Student: The starting design is an 86-residue minibinder against a phosphopantetheine binding protein from Streptomycetaceae.

Target: MRSDDFGALVAEQLAAMLDELGGPALSPAEILGDERTRNRDLTELGLGSLDWMRLAVRIGNETGLELPQSALVDQGSRTVAGWARALAAVAEPGAPAR

Starting design: MPNLSPEDRLIVKTVRLFVRDEMGYPPARAARVTEAAYRILVEGLTAEDLGIKPDDPDYSELVIALHLVGDRADVLAYARRNGIRA

This is the structural model for those sequences.
């Protein structure tokens, strides 16, 4: 699965969670279409640590892939774009197990 | 864990329930890594002091628990939203 496909999936799950939390009304298309939004730390979009961790769990359930720990704990990687890249990397054949 | 303040009890309980119910940790592991995370942060211990080395199967779960327990304001907000009480 390509990075663009993972970006769409992350954006869909983020938009659903923001709606559940009563946060900003952002559609997946708005998230994907705005480079600033794709690269903002998830906490700046209104998610607390338990919320973005729950988001990570949902993505794992949808993809069967596990985000590497660096994507979860490094603030620069904890973004829609960062998680899309991390998922694409772990989906490649021969990727290290974690 | 003995003698936790009401707030600390709520934080530990909230994180334990979250990693158990939302992240799928087995109940014993959820309790173990949450307690370890709390002790590291409050008692000034290291993971190695608790016998948890980087190659331990629990190590990655402990790192996650440390981030959650350490984010006290977000944990307390989550507990309020979800009706979790100490």
């Amino acid at each position: 699965m390509r990075s663009d496909d993972f970006g769409a999936l992350v954006a869909e799950q983020l938009a659903a969670m923001l709606d559940e939390l009563g946060g900003p009304a952002l559609s997946p298309a708005e998230i994907l279409g705005d480079e600033r939004t794709r690269n903002r730390d998830l906490t700046e979009l209104g998610l607390g640590s338990l919320d973005w961790m729950r988001l990570a769990v949902r993505i794992g359930n949808e993809t069967g892939l596990e985000l590497p720990q660096s994507a979860l704990v490094d603030q620069g990687s904890r973004t829609v774009a960062g998680w899309a890249r991390a998922l694409a990397a772990v989906a490649e054949p021969g990727a290290p197990a974690r | 864990m003995p003698n936790l303040s009401p707030e600390d009890r709520l934080i530990v309980k909230t994180v334990r329930l979250f990693v158990r119910d939302e992240m799928g940790y087995p109940p014993a592991r959820a309790a173990r890594v949450t307690e370890a995370a709390y002790r590291i942060l409050v008692e000034g211990l290291t993971a190695e002091d608790l016998g948890i080395k980087p190659d331990d199967p629990d190590y990655s779960e402990l790192v996650i628990a440390l981030h959650l327990v350490g984010d006290r304001a977000d944990v307390l907000a989550y507990a309020r939203r979800n009706g979790i009480r100490a």

How does it sit?

Tutor: The structures and binding effects here, however plausible, are computed rather than measured. From binder helix 1, F18 lies against target L50, M53 and R54, and M23 also meets M53. Along helix 3, V63 touches target Q69, I64 target M53 and L72, H67 target V73, and L68 target S49 and L50. From helix 4, Y78 rests on target L50.

Polar links accompany this mostly hydrophobic patch. Binder D71 hydrogen-bonds to target S49, and binder D74 to that serine's backbone. The backbone of binder S60 bonds to target Q69, and binder R81 forms a salt bridge with target D51.

Student: Does the binder mutant L62F, L68R retain less affinity than the starting design?

Tutor: Yes, it is predicted to retain less, so the start remains the running best. L62 has no steady target contact, whereas L68 lies against target S49 and L50. The mutant has no reliable pose, but a charge beside that target leucine is a plausible cost.

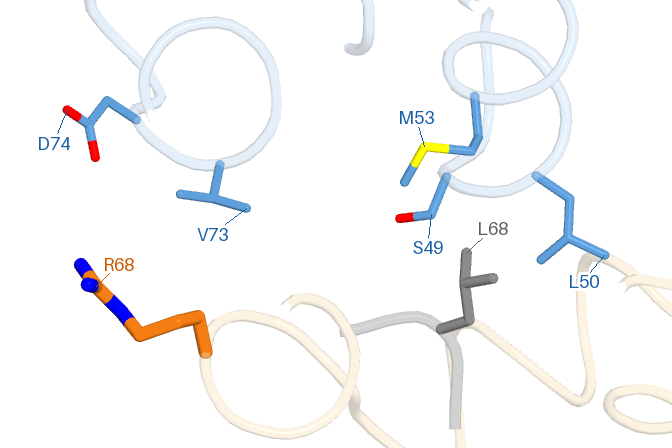
L68R overlaid on the earlier pose near target S49, L50 and M53, with the old side chain gray, the new one orange and target residues blue. Throughout, dashed lines are the polar contacts of just the one model drawn; only those that persist from model to model count as bonds in the text.

Student: Is binding lost with F18G and D71P?

Tutor: Yes, predicted binding declines sharply, and the binder cannot be placed with confidence. Glycine removes the ring covering target L50, M53 and R54, while proline cannot make the aspartate's hydrogen bond to target S49. Either substitution could also disturb the backbone.

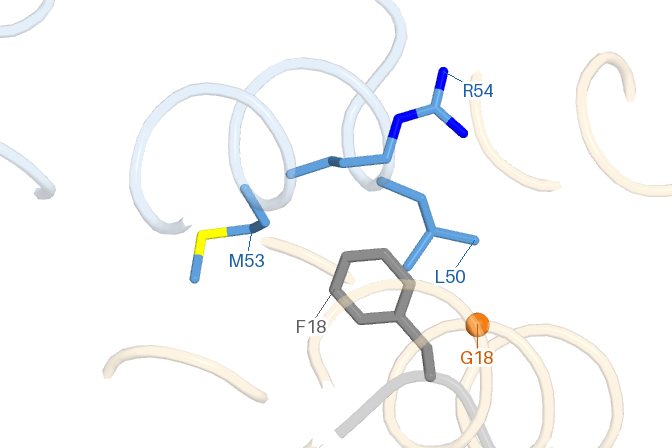
F18G beside target L50, M53 and R54.

Student: I only want mutants that improve binding. Does F18R with D74A qualify?

Tutor: It doesn't; computed binding goes far down, with no dependable pose. Arginine brings a positive charge toward target R54 and its hydrophobic neighbours. Alanine gives up the carboxylate that accepts a hydrogen bond from the backbone of target S49. Both may contribute.

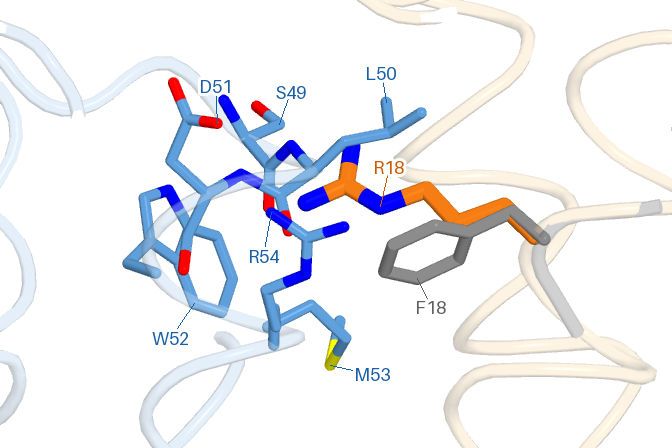
F18R overlaid on the earlier pose near target L50, M53 and R54.

Student: How does S60L with D74Y stack up against the running best?

Tutor: Far behind it in the predictions, and its placement is uncertain. S60 bonds to target Q69 through its backbone, which leucine could in principle still do. I suspect the tyrosine more, since it replaces a small hydrogen-bond acceptor fitted against target G48 and S49.

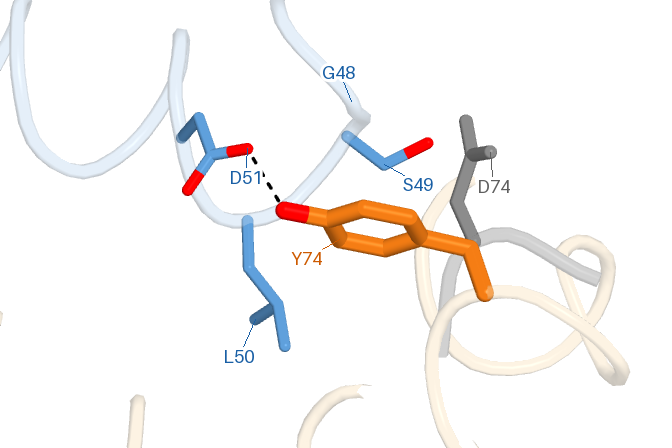
D74Y beside target G48, S49, L50 and D51.

Student: Does F18Y with M23D leave less affinity than the running best has?

Tutor: Yes, far less is expected. Both original side chains touch target M53, and the substitutions bring a hydroxyl and a negative charge toward that greasy surface. Burying polar groups without partners is costly, though no trustworthy pose shows whether that happens here.

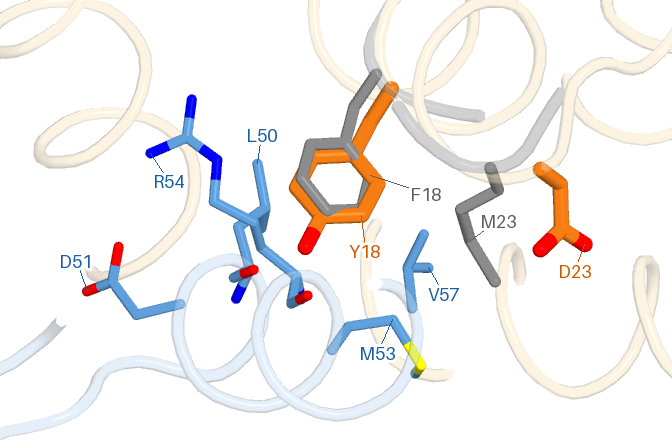
F18Y and M23D overlaid on the earlier pose near target L50, M53, R54 and V57.

Student: Is binding lost with I64Y and Y78V?

Tutor: Yes, modelled binding falls steeply, and no clear arrangement emerges. Tyrosine may be too bulky where I64 meets target M53 and L72, while valine may be too short to reach target L50 as Y78 does.

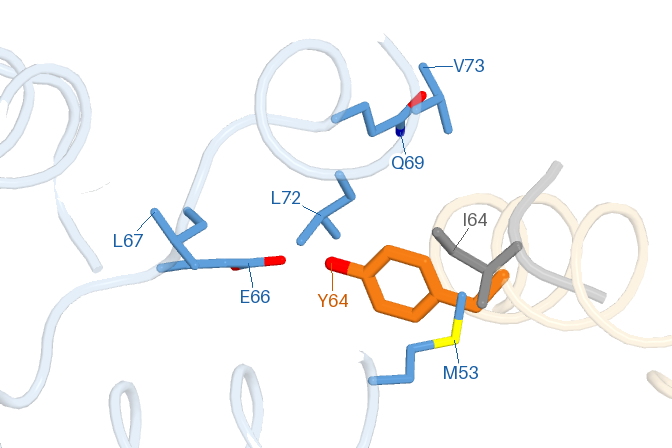
I64Y beside target M53, Q69, L72 and V73.

Student: Does V42D, A47E and H67F together qualify as an improvement?

Tutor: It doesn't; predicted binding goes down. Of the original residues, only H67 steadily touches the target, at V73. Without a reliable pose, I cannot separate a poorly fitting phenylalanine from the effects of new acidic groups elsewhere on the binder.

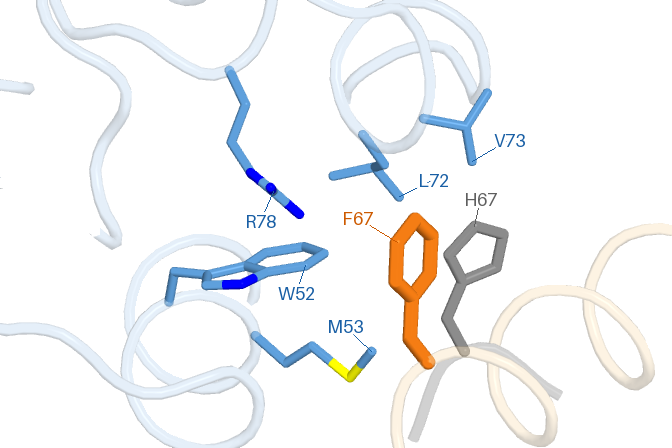
H67F beside target W52, L72 and V73.

Student: How does the T14S, L68T, D71Y mutant compare with the running best?

Tutor: It is computed to be far behind, with its position unresolved. T14 only grazes target L50, so the other positions seem likelier causes. Threonine offers target S49 and L50 less hydrophobic surface than L68, and tyrosine puts a large ring where D71 bonds to target S49.

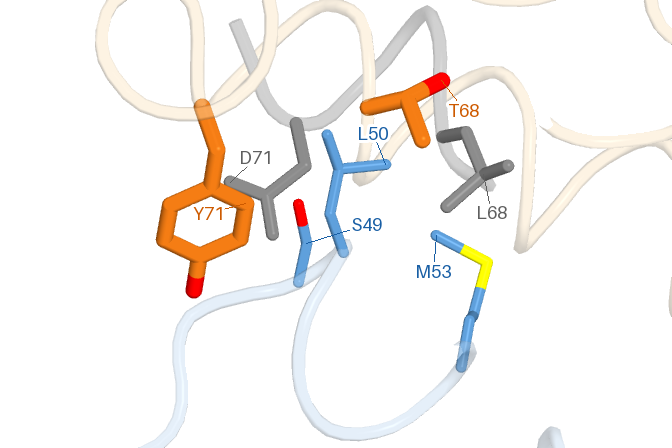
L68T and D71Y beside target S49, L50 and M53.

Student: Does the L68A, R81G mutant retain less affinity?

Tutor: Yes, it is predicted to retain less. Alanine trims the side chain lying against target S49 and L50, and glycine cannot form the salt bridge to target D51. The new pose is uncertain, and either loss could explain the decline.

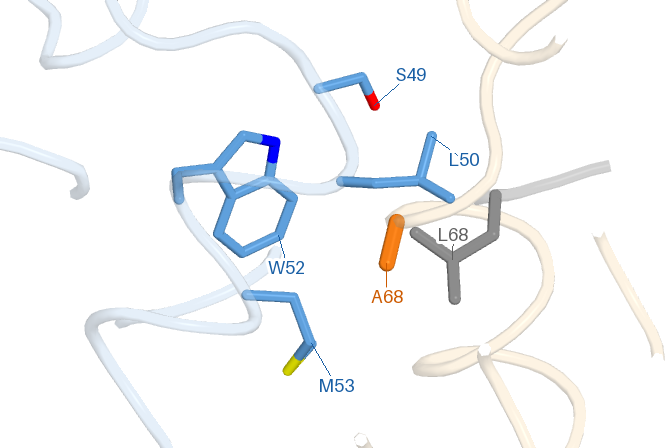
L68A beside target S49, L50, W52 and M53.

Student: Is binding lost with L4M and R29Q?

Tutor: No, predicted binding improves. This mutant replaces the start as the running best, and both substitutions carry forward. Position 4 is in a loop and 29 in helix 2. Neither steadily touches the target before or after, so the contacts don't explain the gain.

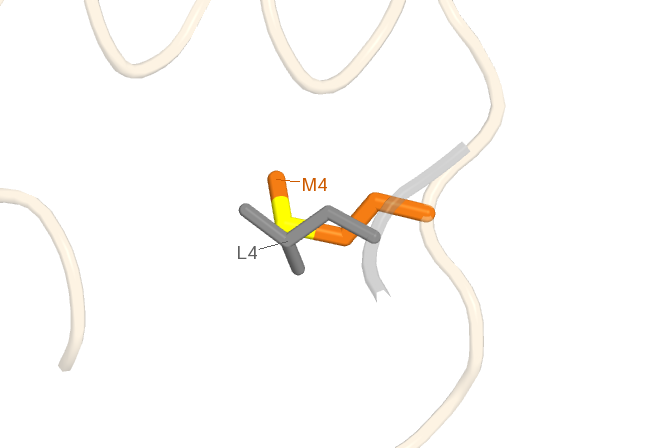
L4M, with no target residue close enough to be drawn.

Student: Would F18L, H67W and D74Y together count as improving binding?

Tutor: They wouldn't; expected binding drops a long way, without a convincing pose. Leucine may cover target L50, M53 and R54 less fully than F18. Tryptophan adds bulk beside target V73, and tyrosine removes the carboxylate that holds the backbone of target S49.

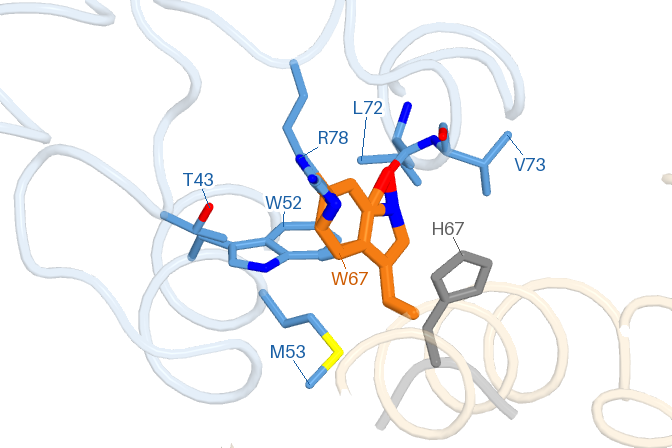
H67W beside target W52, L72, V73 and R78.

Student: Where does the H67Y, L68H, D74I mutant stand against the running best?

Tutor: Far behind on modelled binding, and it has no settled placement. A larger ring faces target V73, a polar histidine replaces the leucine against target L50, and isoleucine's side chain cannot hydrogen-bond to target S49. Any of these could hurt.

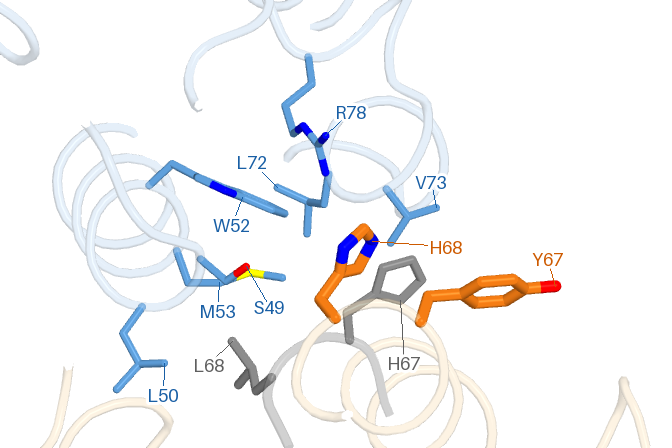
L68H and H67Y overlaid on the earlier pose near target S49, L50, W52 and V73.

Student: Does the Y25M, E43G, H67L mutant hold less affinity than the running best?

Tutor: No, it is predicted to hold more, and all three substitutions join the running best. Positions 25 and 43 have no steady target contact before or after. L67 keeps the contact with target V73, and an aliphatic side chain plausibly suits that valine better than histidine. Binder E22 also gains a salt bridge to target R54. No single substitution can take the credit.

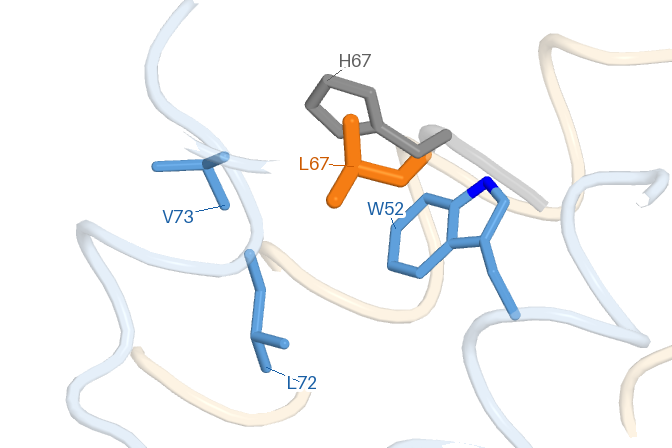
H67L beside target W52, L72 and V73.

Student: Is binding lost with F18V and L67W?

Tutor: Yes, computed binding declines heavily, and the pose becomes unreliable. Valine is shorter than phenylalanine and less suited to a helix, so it probably cannot span target L50, M53 and R54. Tryptophan may crowd the spot where L67 meets target V73.

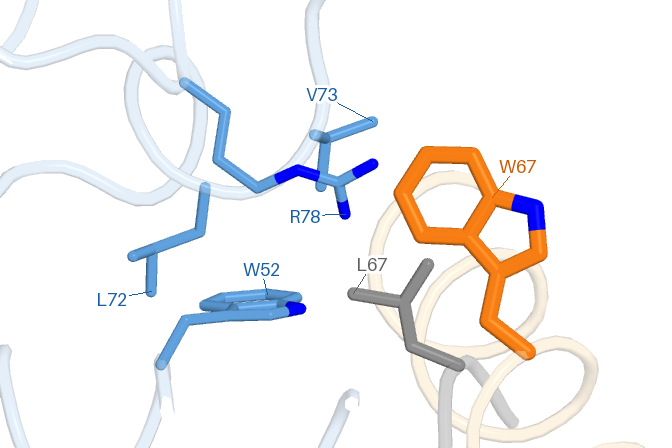
L67W beside target W52, L72, V73 and R78.

Student: Does E61P with G70V qualify as an improvement?

Tutor: It qualifies; predicted binding goes up greatly, making this the running best. Neither original residue has a steady target contact. Now P61, in helix 3, rests against target E66 and Q69, and V70, in the following loop, meets target L50.

The pose also shifts. Binder L62 gains target M53 and L72, and A65 gains target L72. Binder M23 and I64 leave target M53, and S60 loses its bond to target Q69. Proline may suit the start of the helix while removing a negative charge near target E66, and valine adds hydrophobic surface, but their separate contributions are unknown.

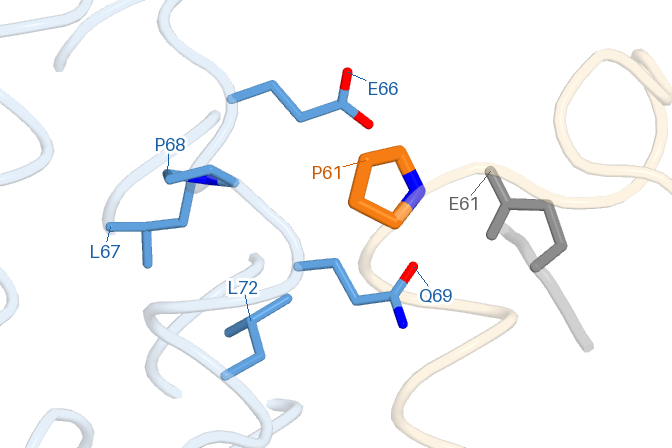
E61P near target E66, Q69 and L72, with the old binder overlaid on the new pose.

Student: How does P61R with V69I stack up against that?

Tutor: Far behind it, by prediction. R61 only brushes target E66, despite their opposite charges, and I69 loses the contact V69 makes with target W52. The binder shifts, regaining some starting contacts, such as M23 with target M53, while L62 leaves target M53 and L72. The running best's seating may depend on compact side chains at one or both positions.

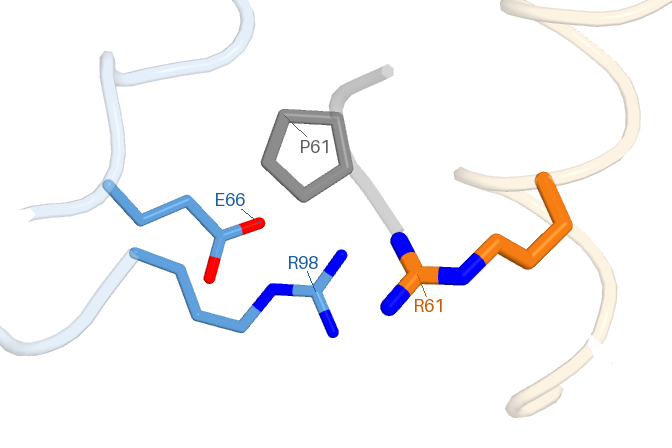
P61R near target E66 and R98, with the old binder overlaid on the new pose.

Student: Does the T14F, F18Y, D74N mutant retain less affinity?

Tutor: Yes, much less in the predictions, with no credible pose. Phenylalanine adds bulk where T14 skims target L50, and tyrosine adds a hydroxyl to the ring against target M53. In the running best, D74 bonds to both the backbone and side chain of target S49. Asparagine is similar in shape but neutral, and may hold that serine less well.

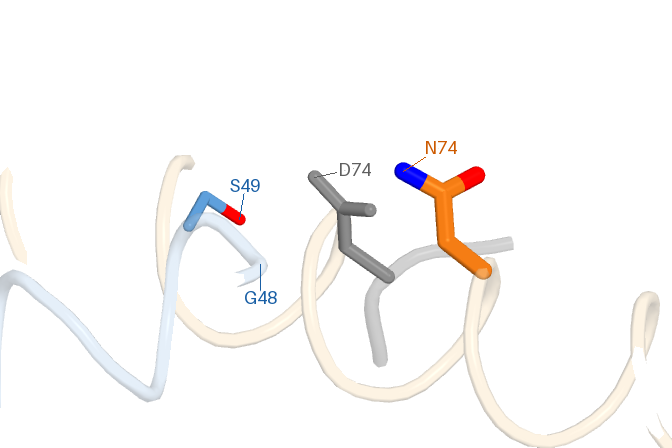
D74N overlaid on the earlier pose near target G48 and S49.

Student: Is binding lost with T14M, P61W and A65W?

Tutor: Yes, modelled binding declines. M14, like threonine, only grazes target L50. Neither tryptophan makes a steady contact, whereas P61 meets target E66 and Q69, and A65 target L72. In the shifted pose, binder L67 gains target W52, but L62 and L66 leave target M53. The large rings probably keep this part of helix 3 from lying close.

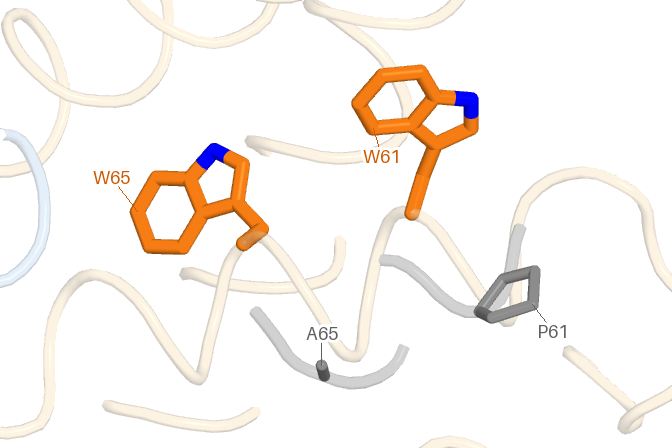
P61W and A65W, with the old binder overlaid on the new pose and no target residue near enough to be drawn.

Student: Would the F18W, E22N, I64N mutant qualify as better?

Tutor: It wouldn't; predicted binding goes far down. W18 still covers target L50, M53 and R54, but N22 has a hydrogen bond to target R54 in place of the salt bridge. Position 64 moves from target Q69 to M53 as the pose shifts, P61 loses target E66 and Q69, and L62 loses target M53. The lost charge pairing and displaced helix may both matter.

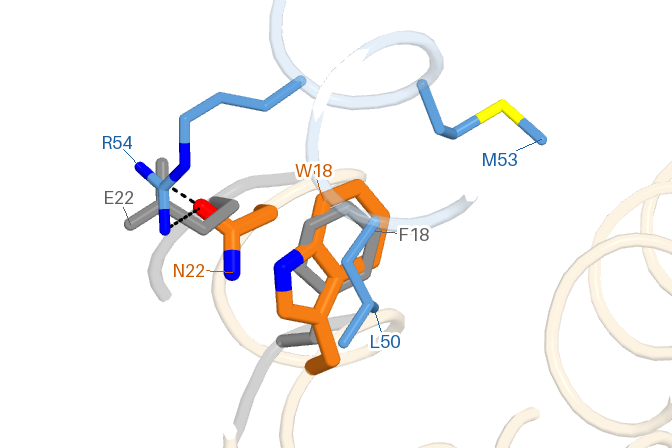
F18W and E22N beside target L50, M53 and R54.

Student: Which design comes out best overall?

Tutor: The one carrying L4M, Y25M, R29Q, E43G, E61P, H67L and G70V. It is predicted to bind far better than the start, and its interface is modelled with confidence.

Final design: MPNMSPEDRLIVKTVRLFVRDEMGMPPAQAARVTEAAYRILVGGLTAEDLGIKPDDPDYSPLVIALLLVVDRADVLAYARRNGIRA

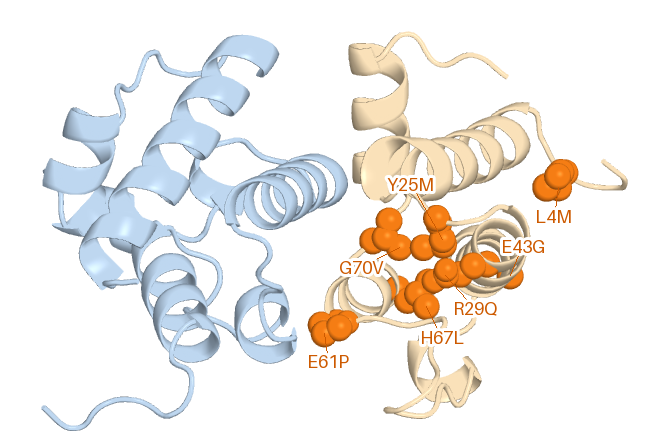
The final complex, with the target pale blue, the binder pale orange and side chains that differ from the start as orange spheres.

Student: What does this target want from a binder?

Tutor: The predictions favor close hydrophobic cover of target L50, W52, M53 and L72. Binder F18, V70, V75 and Y78 surround target L50, while F18, L62 and L66 meet target M53. Binder V69 touches target W52, and L62 and A65 touch target L72. Beside them, binder P61 and I64 lie against target Q69.

Around that patch, they favor matched polar partners: aspartate at binder 74 for target S49, glutamate at 22 for target R54, and arginine at 81 for target D51. Binder Y78 and N82 add hydrogen bonds to target R54.

Every mutant combines substitutions, so preferences at single positions remain inferences. With that caution, the predictions favor phenylalanine at 18, proline at 61, a small residue at 65, leucine over an aromatic ring at 67, and valine at 69 and 70. They argue against removing the charged partners, putting charge onto the hydrophobic patch, or adding bulky side chains where helix 3 lies close to the target.